The target was a dinitrogenase iron-molybdenum cofactor biosynthesis domain-containing protein from Bacillota.

Target sequence: MRVAIPTKNNRIDPQYSRAAEFTIYEIEIELVKKKEVVPLGKTAIADFLTEQDINAVICGNIRSSARNILRAKRIELTYGVLGEVDDVMIRYLSGERLGDIDENAYWKAGREGE

The site lay where a helix met neighbouring strands and a loop, and the binder was a 120-residue nanobody.

Starting sequence: QVQLVESGGGVVQPGRSLRLSCAASGFTSSIALMGWYRQAPGKQRELVASIFIRDGDINYADSVKGRFTISRDNSKNTMYLQMNSLKPEDTAVYYCATLLSLDGDFESYWGQGTQVTVSS

Backbone model:
């Protein structure tokens, strides 16, 4: 399983669509096997995620149009998350519910971009 | 060398209790996460309970919440899983694991596992 986090200075970039790089964690048996930071370059984020075989994204603010693209690609999404990427990954692996997300947020039209 | 040794597994009747221990040794860097995992026959390994060491935050799988309690003894690098009100579906090999954080990288370590069997 490969998890991508849009990154700026080892922290989650608050704006998914503005990210210049991603930290990518390879997870095996619920623990980290590999970590790498990969620049986006000129590639569109959705194409980059496909190229990197990403299964899940953890990010900050993300508009509903981008959320729908990830859902269509069967990429799991956790959003409304801030902080150091390694701390976020530790909490994710611990089973903590991340972010400020309403449990029905992907069903509610008024929660876009938070 | 990093070593994790589980103990306390066994065969018990439904509704009884067991206490698992995980002795950790040989660490040269900070432990970031400690946890208990289990694998039933023919199933994937799943998280049971975890401790985020820096903040002390504890998380449980929904299936064990209210029945199992994770704890640790900081002075001995020992982690425990108190398993109460055991059910047949808790039958599995139980593993302890640690995630170390060192210089912006991660290392993962697993114990050998201890069998827990719940049957009438």
């Amino acid at each position: 399983m490969r998890v991508a986090i849009p990154t700026k200075n080892n922290r989650i970039d608050p704006q998914y669509s503005r990210a210049a790089e991603f930290t990518i964690y390879e997870i095996e048996i619920e623990l980290v096997k590999k970590k790498e930071v990969v620049p986006l370059g000129k590639t569109a984020i959705a194409d980059f995620l496909t190229e990197q075989d990403i299964n899940a994204v953890i990010c900050g603010n993300i508009r509903s149009s981008a959320r729908n693209i990830l859902r269509a690609k069967r990429i799991e999404l956790t959003y409304g998350v801030l902080g150091e990427v390694d701390d976020v990954m530790i909490r994710y692996l611990s089973g903590e519910r991340l972010g400020d997300i309403d449990e029905n947020a992907y069903w509610k039209a008024g929660r876009e971009g938070e | 060398q990093v070593q994790l040794v589980e103990s306390g597994g066994g065969v018990v009747q439904p509704g009884r209790s067991l206490r698992l221990s995980c002795a950790a040794s040989g660490f040269t860097s900070s432990i970031a996460l400690m946890g208990w995992y289990r694998q039933a026959p023919g199933k994937q390994r799943e998280l049971v309970a975890s401790i985020f060491i820096r903040d002390g935050d504890i998380n449980y799988a929904d299936s064990v919440k209210g029945r199992f309690t994770i704890s640790r003894d900081n002075s001995k690098n020992t982690m425990y899983l108190q398993m109460n009100s055991l059910k047949p579906e808790d039958t599995a090999v139980y593993y302890c694991a640690t995630l170390l954080s060192l210089d912006g990288d991660f290392e993962s370590y697993w114990g050998q596992g201890t069998q827990v069997t719940v049957s009438s």

The target offered a nonpolar patch around Leu31, Val32, Ile90 and Leu93, bordered by charged residues. All structures and binding effects described here were computed predictions, not measurements. Numbering is sequential along each chain rather than by an antibody scheme. Edited residues always belong to the binder and their contact partners to the target. Each trial was compared with the baseline, the best design up to that point.

Trial 1 changed Ser30 to Arg in CDR1 and Asp57 to Ser in CDR2. Ser30 had no lasting contact, while Asp57 formed a salt bridge with target Arg91 near the like-charged Glu96. Predicted recognition was about equal to that of the baseline, which was retained. Neither new residue engaged the target, and relief of repulsion may have offset the lost bridge.

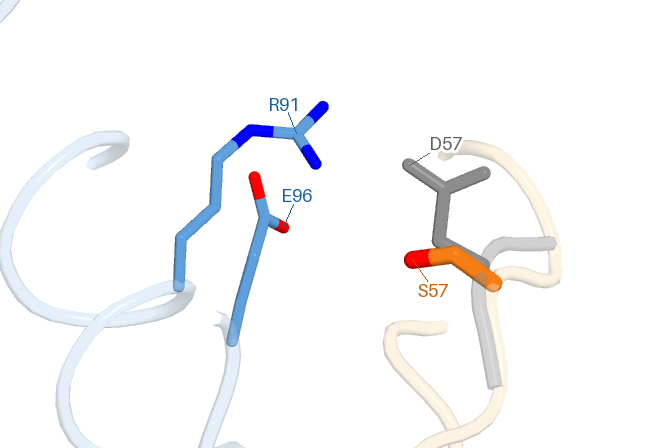
Asp57 to Ser near target Arg91 and Glu96, with the old side chain gray, the new one orange and target residues blue. Each close-up shows one of several predicted models, with close polar atoms joined by dashes; the text goes by what most predictions agree on, which may be fewer bonds.

Trial 2 changed Ser101 to Lys and Ser108 to Thr in CDR3. Ser101 had no regular partner, while Ser108 lay against target Leu31 and hydrogen-bonded to the Val32 backbone. The variant was predicted to come out ahead, and both edits were kept. Thr108 preserved those contacts, and Lys101 formed salt bridges with target Glu84 and Asp86, plausibly complementing this acidic edge.

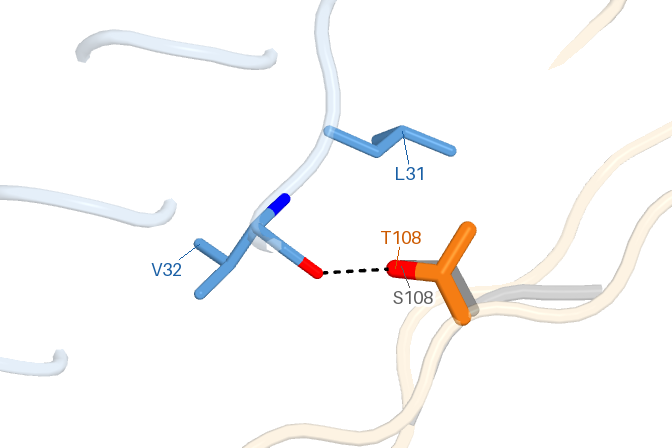
Ser108 to Thr beside target Leu31 and Val32.

Trial 3 changed Arg54 to His and Asp105 to Trp. Arg54 formed a salt bridge with target Asp87, and Asp105 grazed Lys35. The modelled complex weakened. The shorter, largely neutral histidine only brushed Asp87, tryptophan skimmed Val32 and Lys33, and the binder shifted, perhaps for want of the bridge.

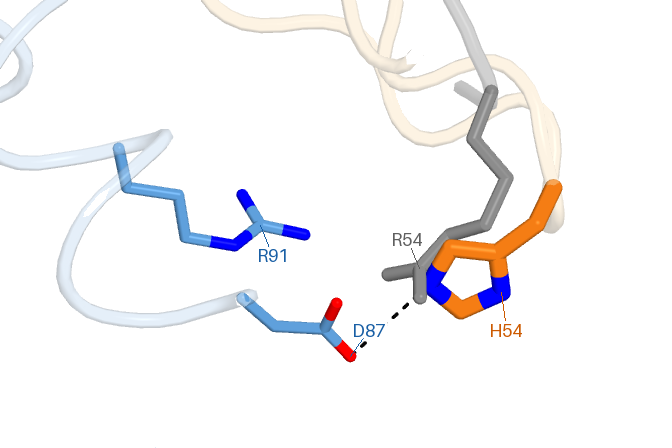
Arg54 to His near target Asp87 and Arg91.

Trial 4 changed Ala32 to Val and Phe106 to Asn. Both original residues touched target Ile90, and Phe106 also met Tyr25, Val32 and Asp86. The predicted interface became far weaker. No reliable binding arrangement emerged, possibly because a small polar amide could not cover the nonpolar patch.

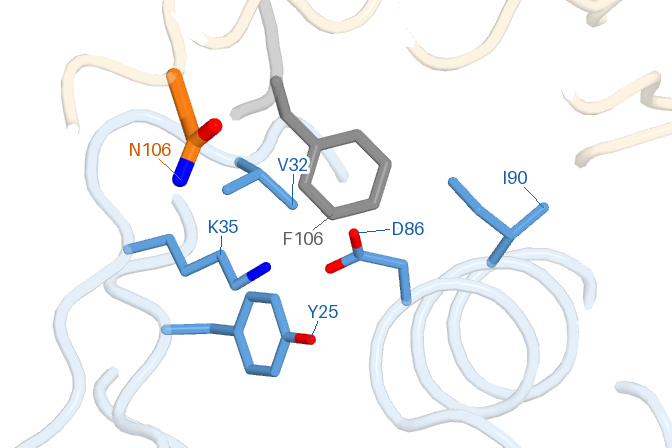
Phe106 to Asn among target Tyr25, Val32, Asp86 and Ile90.

Trial 5 changed Asp55, a salt-bridge partner of target Arg91, to Trp, and Phe106, on the nonpolar patch, to Tyr. Much looser binding was predicted. The binder could not be placed with confidence, so the lost charge and the cost of burying a hydroxyl both remained possible causes.

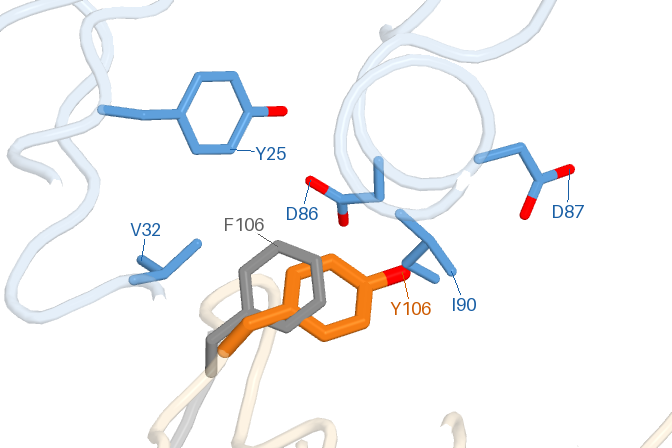
Phe106 to Tyr, overlaid on the baseline pose, near target Tyr25, Val32, Asp86 and Ile90.

Trial 6 changed Ala32, against target Ile90, to Met, and Thr98, which grazed Leu31, to Trp. Computed binding was severely impaired. Met32 still met Ile90, Trp98 found no stable partner, and binder Ser50 lost its hold on target Ser94. The added bulk may have disturbed the fit.

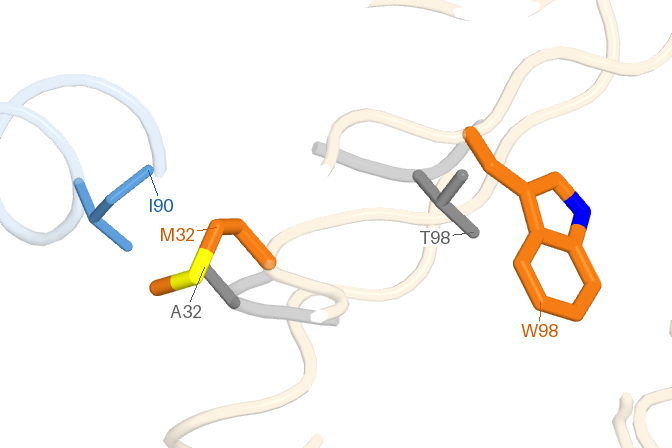
Ala32 to Met and Thr98 to Trp, with target Ile90.

Trial 7 changed Phe52 to Glu and Leu99 to Trp. Phe52 rested on target Ile90 and Arg91, while Leu99 lightly touched Leu31, Val32, Ile90 and Leu93. Predicted recognition was far poorer. No dependable pose was found; a charge against Ile90 or crowding by tryptophan could have been responsible.

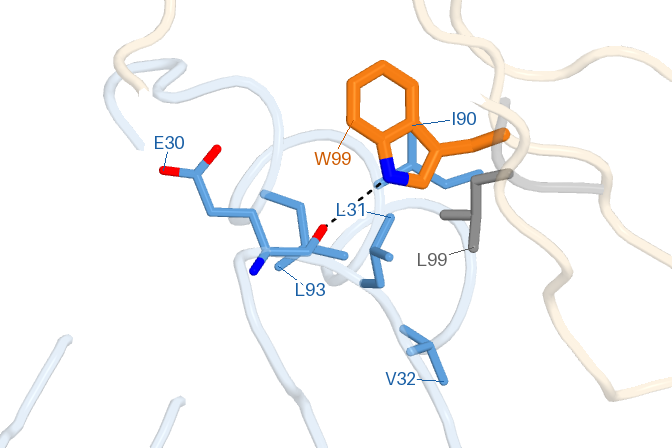
Leu99 to Trp among target Leu31, Val32, Ile90 and Leu93.

Trial 8 changed Ala32 to Ser and Ala97 to Ser. The former touched target Ile90 and the latter just reached Leu31. The variant was predicted to fall behind the baseline. Ser32 kept its contact and Ser97 had none, while the binder moved and lost packing on target Ile29 and Leu93. Hydroxyls may have suited these nonpolar surroundings poorly.

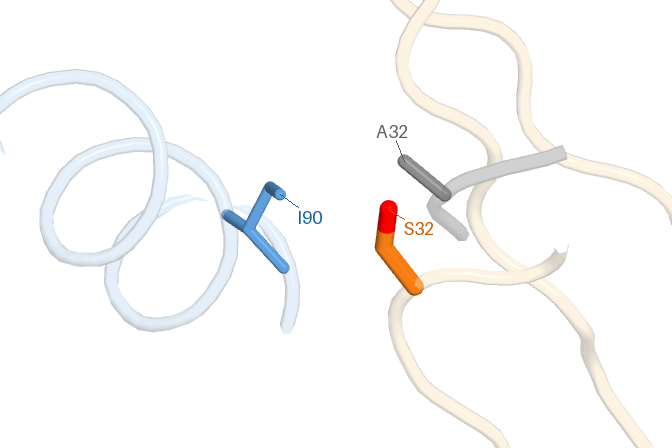
Ala32 to Ser beside target Ile90.

Trial 9 changed Ile53 to Ala and Phe106 to Leu. Ile53 had no persistent contact, whereas Phe106 met target Tyr25, Val32, Asp86 and Ile90. The modelled interface became stronger, and both edits were carried forward. Ala53 remained unengaged, and Leu106 settled against Val32, Met89 and Ile90. The binder shifted, giving up some contacts with target Leu93 and Ser94, while its framework Tyr37 hydrogen-bonded to the target Ile29 backbone. A smaller but still nonpolar residue at 106 may have allowed this reseating.

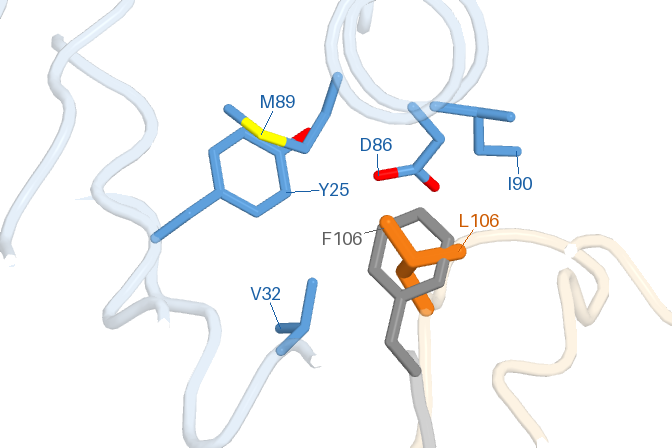
Phe106 to Leu among target Tyr25, Val32, Met89 and Ile90.

Trial 10 changed the unengaged Ser30 to Arg, and Phe52, now against target Glu30, Leu93 and Ser94, to Leu. Looser binding was predicted. Arg30 found no partner, Leu52 retained only Ser94, and binder Tyr37 lost target Ile29. Leucine probably lacked the reach of the ring.

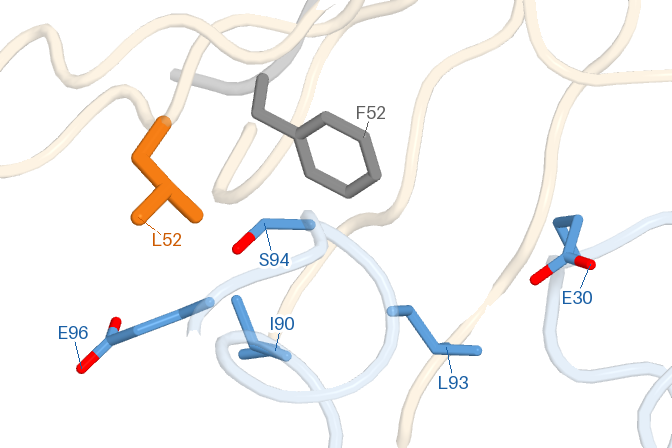
Phe52 to Leu near target Glu30, Leu93 and Ser94.

Trial 11 changed Leu99 to Ala and Thr108 to Lys. Leu99 lay against target Val32, and Thr108 held Leu31 and the Val32 backbone. Predicted binding was greatly impaired. The pose was uncertain, but either edit could have undermined the grip on this strand.

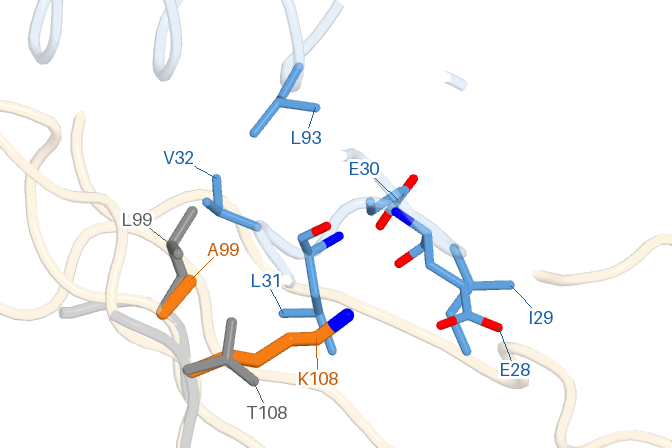
Leu99 to Ala and Thr108 to Lys, overlaid on the baseline pose, near target Leu31 and Val32.

Trial 12 changed Asn59 to Asp and Gly104 to Phe. Asn59 hydrogen-bonded to target Glu30, and the Gly104 backbone to Lys35. Computed recognition roughly matched the baseline, and neither edit was kept. Phe104 preserved the backbone bond and added packing on target Asn10, perhaps balancing repulsion between Asp59 and Glu30.

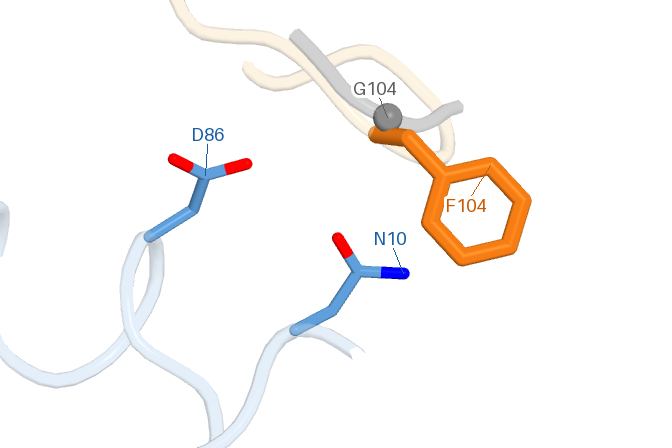
Gly104 to Phe near target Asn10 and Asp86.

Trial 13 changed Phe52 to Leu and Asp57 to Ser. Phe52 spanned target Glu30, Leu93 and Ser94, while Asp57 now only brushed Ser94. The variant was predicted to trail the baseline. Ser57 made no lasting contact and Leu52 again kept only Ser94, reinforcing the inference that leucine covered too little surface.

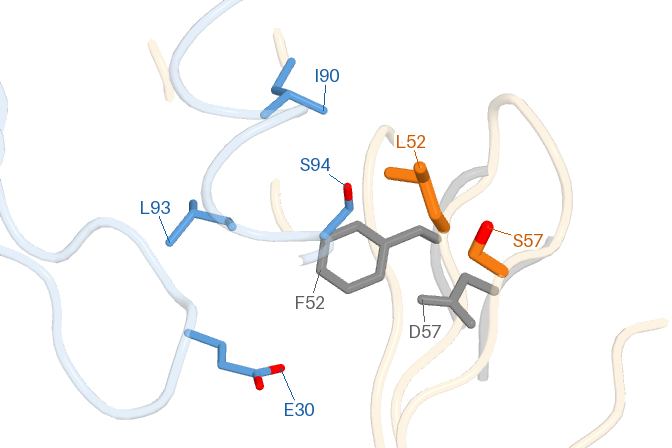
Phe52 to Leu and Asp57 to Ser near target Glu30, Leu93 and Ser94.

Trial 14 changed Leu99, on target Val32, to Asn, and Asp105, in glancing contact with Lys35 and Asp86, to Gly. The modelled complex weakened greatly. No trustworthy pose remained, possibly through lost nonpolar packing or a more flexible CDR3.

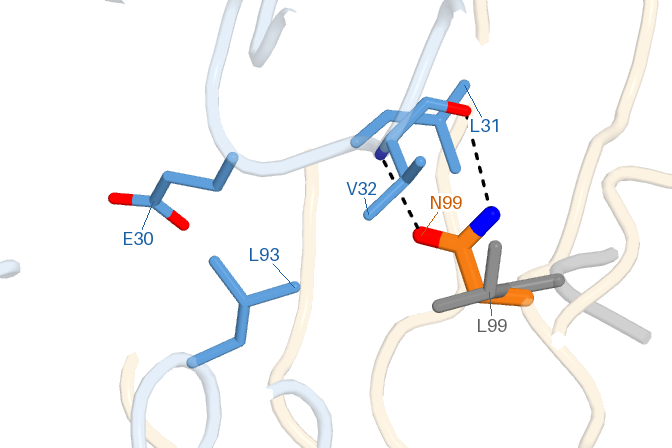
Leu99 to Asn near target Leu31, Val32 and Leu93.

Trial 15 changed Ser50 to Phe and Phe52 to His. Ser50 hydrogen-bonded to target Glu30, which Phe52 touched along with Leu93 and Ser94. The predicted interface became much weaker. Phe50 lay against Glu30, His52 bonded to the Ser94 backbone, and binder Arg54 lost a salt bridge to target Glu96. Covering a carboxylate while removing its hydrogen-bond donor was probably costly.

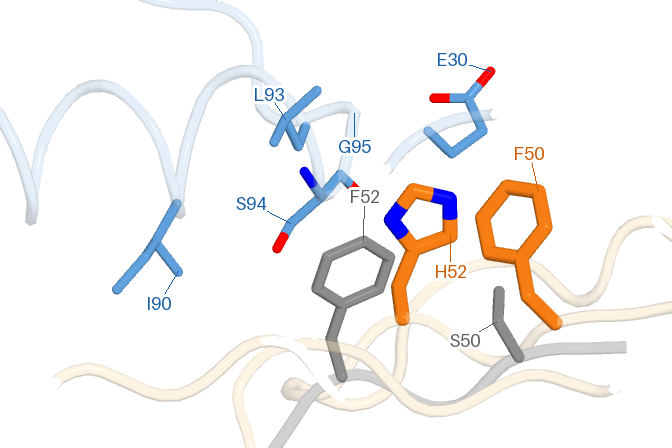
Ser50 to Phe and Phe52 to His near target Glu30, Leu93 and Ser94.

Trial 16 changed Gly104 to Arg and Asp105 to Asn. The Gly104 backbone bonded to target Lys35, and Asp105 grazed Lys35 and Asp86. Tighter binding was predicted, and both edits entered the baseline. Arg104 kept the bond and rested on target Asn10, while the Asn105 backbone bonded to Asp86. Removing a negative charge may have eased the approach to that acid.

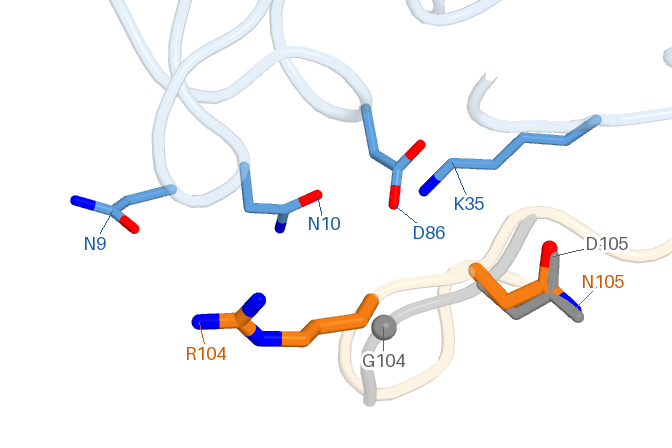
Gly104 to Arg and Asp105 to Asn near target Asn10, Lys35 and Asp86.

Trial 17 changed Arg104, which met target Asn10 and Lys35, to Asn, and Thr108, on Leu31 and Val32, to Ser. Predicted binding was essentially unchanged, and the baseline stood. Asn104 hydrogen-bonded to Asn10 and kept the Lys35 bond, while Ser108 reproduced the threonine contacts. Neither the positive charge nor the methyl group appeared essential.

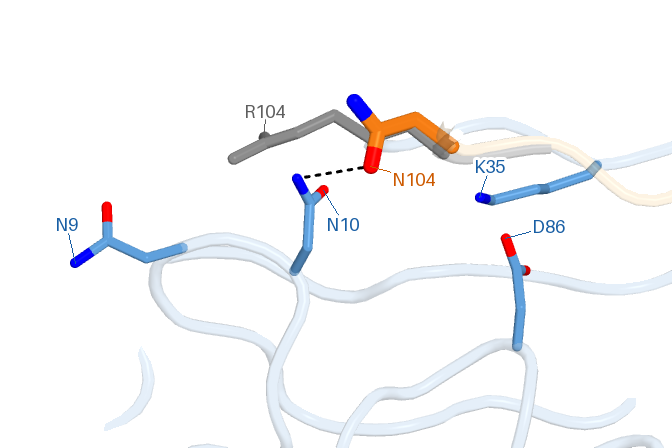
Arg104 to Asn near target Asn10 and Lys35.

Trial 18 changed Ser50 to His and Thr108 to Phe. The original residues hydrogen-bonded to target Glu30 and the Val32 backbone, respectively. Modelled recognition was far poorer. No reliable placement emerged, suggesting that at least one position could not accept a ring in place of a small hydroxyl side chain.

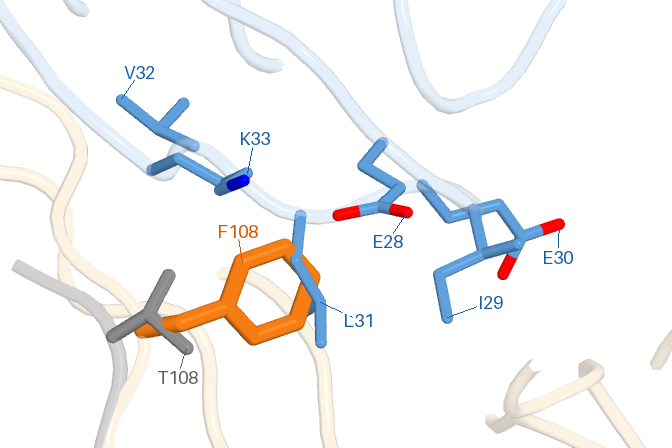
Thr108 to Phe, overlaid on the baseline pose, near target Leu31 and Val32.

Trial 19 changed Phe52, on target Glu30, Leu93 and Ser94, to Arg, and Arg104, at Asn10 and Lys35, to Asp. The variant was predicted to come out about level with the baseline and was not adopted. Arg52 lay along Ile90, hydrogen-bonded to Ser94 and formed a salt bridge with Glu96, while Asp104 kept only the backbone bond. The gains may have compensated for lost hydrogen bonds to target Ile29 and Glu30.

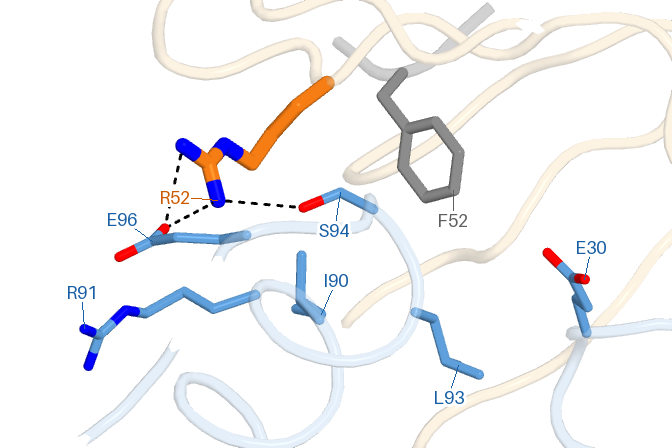
Phe52 to Arg near target Ile90, Ser94 and Glu96.

The best design was therefore that of trial 16, carrying Ile53 to Ala, Ser101 to Lys, Gly104 to Arg, Asp105 to Asn, Phe106 to Leu and Ser108 to Thr. Its predicted binding was far better than that of the starting design, and its interface was modelled with moderate confidence.

Final sequence: QVQLVESGGGVVQPGRSLRLSCAASGFTSSIALMGWYRQAPGKQRELVASIFARDGDINYADSVKGRFTISRDNSKNTMYLQMNSLKPEDTAVYYCATLLKLDRNLETYWGQGTQVTVSS

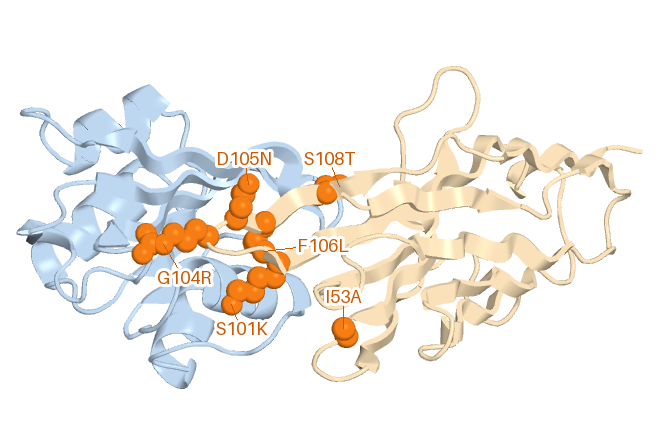
The final complex, with the target pale blue, the binder pale orange and side chains differing from the start as orange spheres.

Because edits came in pairs, preferences at single positions remained inferences. The predictions favoured a CDR3 with leucines at 99 and 106 on the patch around target Val32 and Ile90, and Ser or Thr at 108 bonding to the Val32 backbone. At the acidic edge they favoured binder Lys101, which finally paired with target Glu84 and Asp87, and a neutral Asn105. Binder position 104 bonded through its backbone and tolerated varied side chains.

Outside CDR3, the predictions favoured binder Ala32 against target Ile90, Tyr37 against target Ile29, and Ser50 bonding to target Glu30. Binder position 52 was best served by a far-reaching side chain, Phe or possibly Arg. The changes they disfavoured were bulky residues at binder positions 32, 50 and 108, polar replacements at 32, 99 and 106, and a much larger or smaller residue in place of Leu99.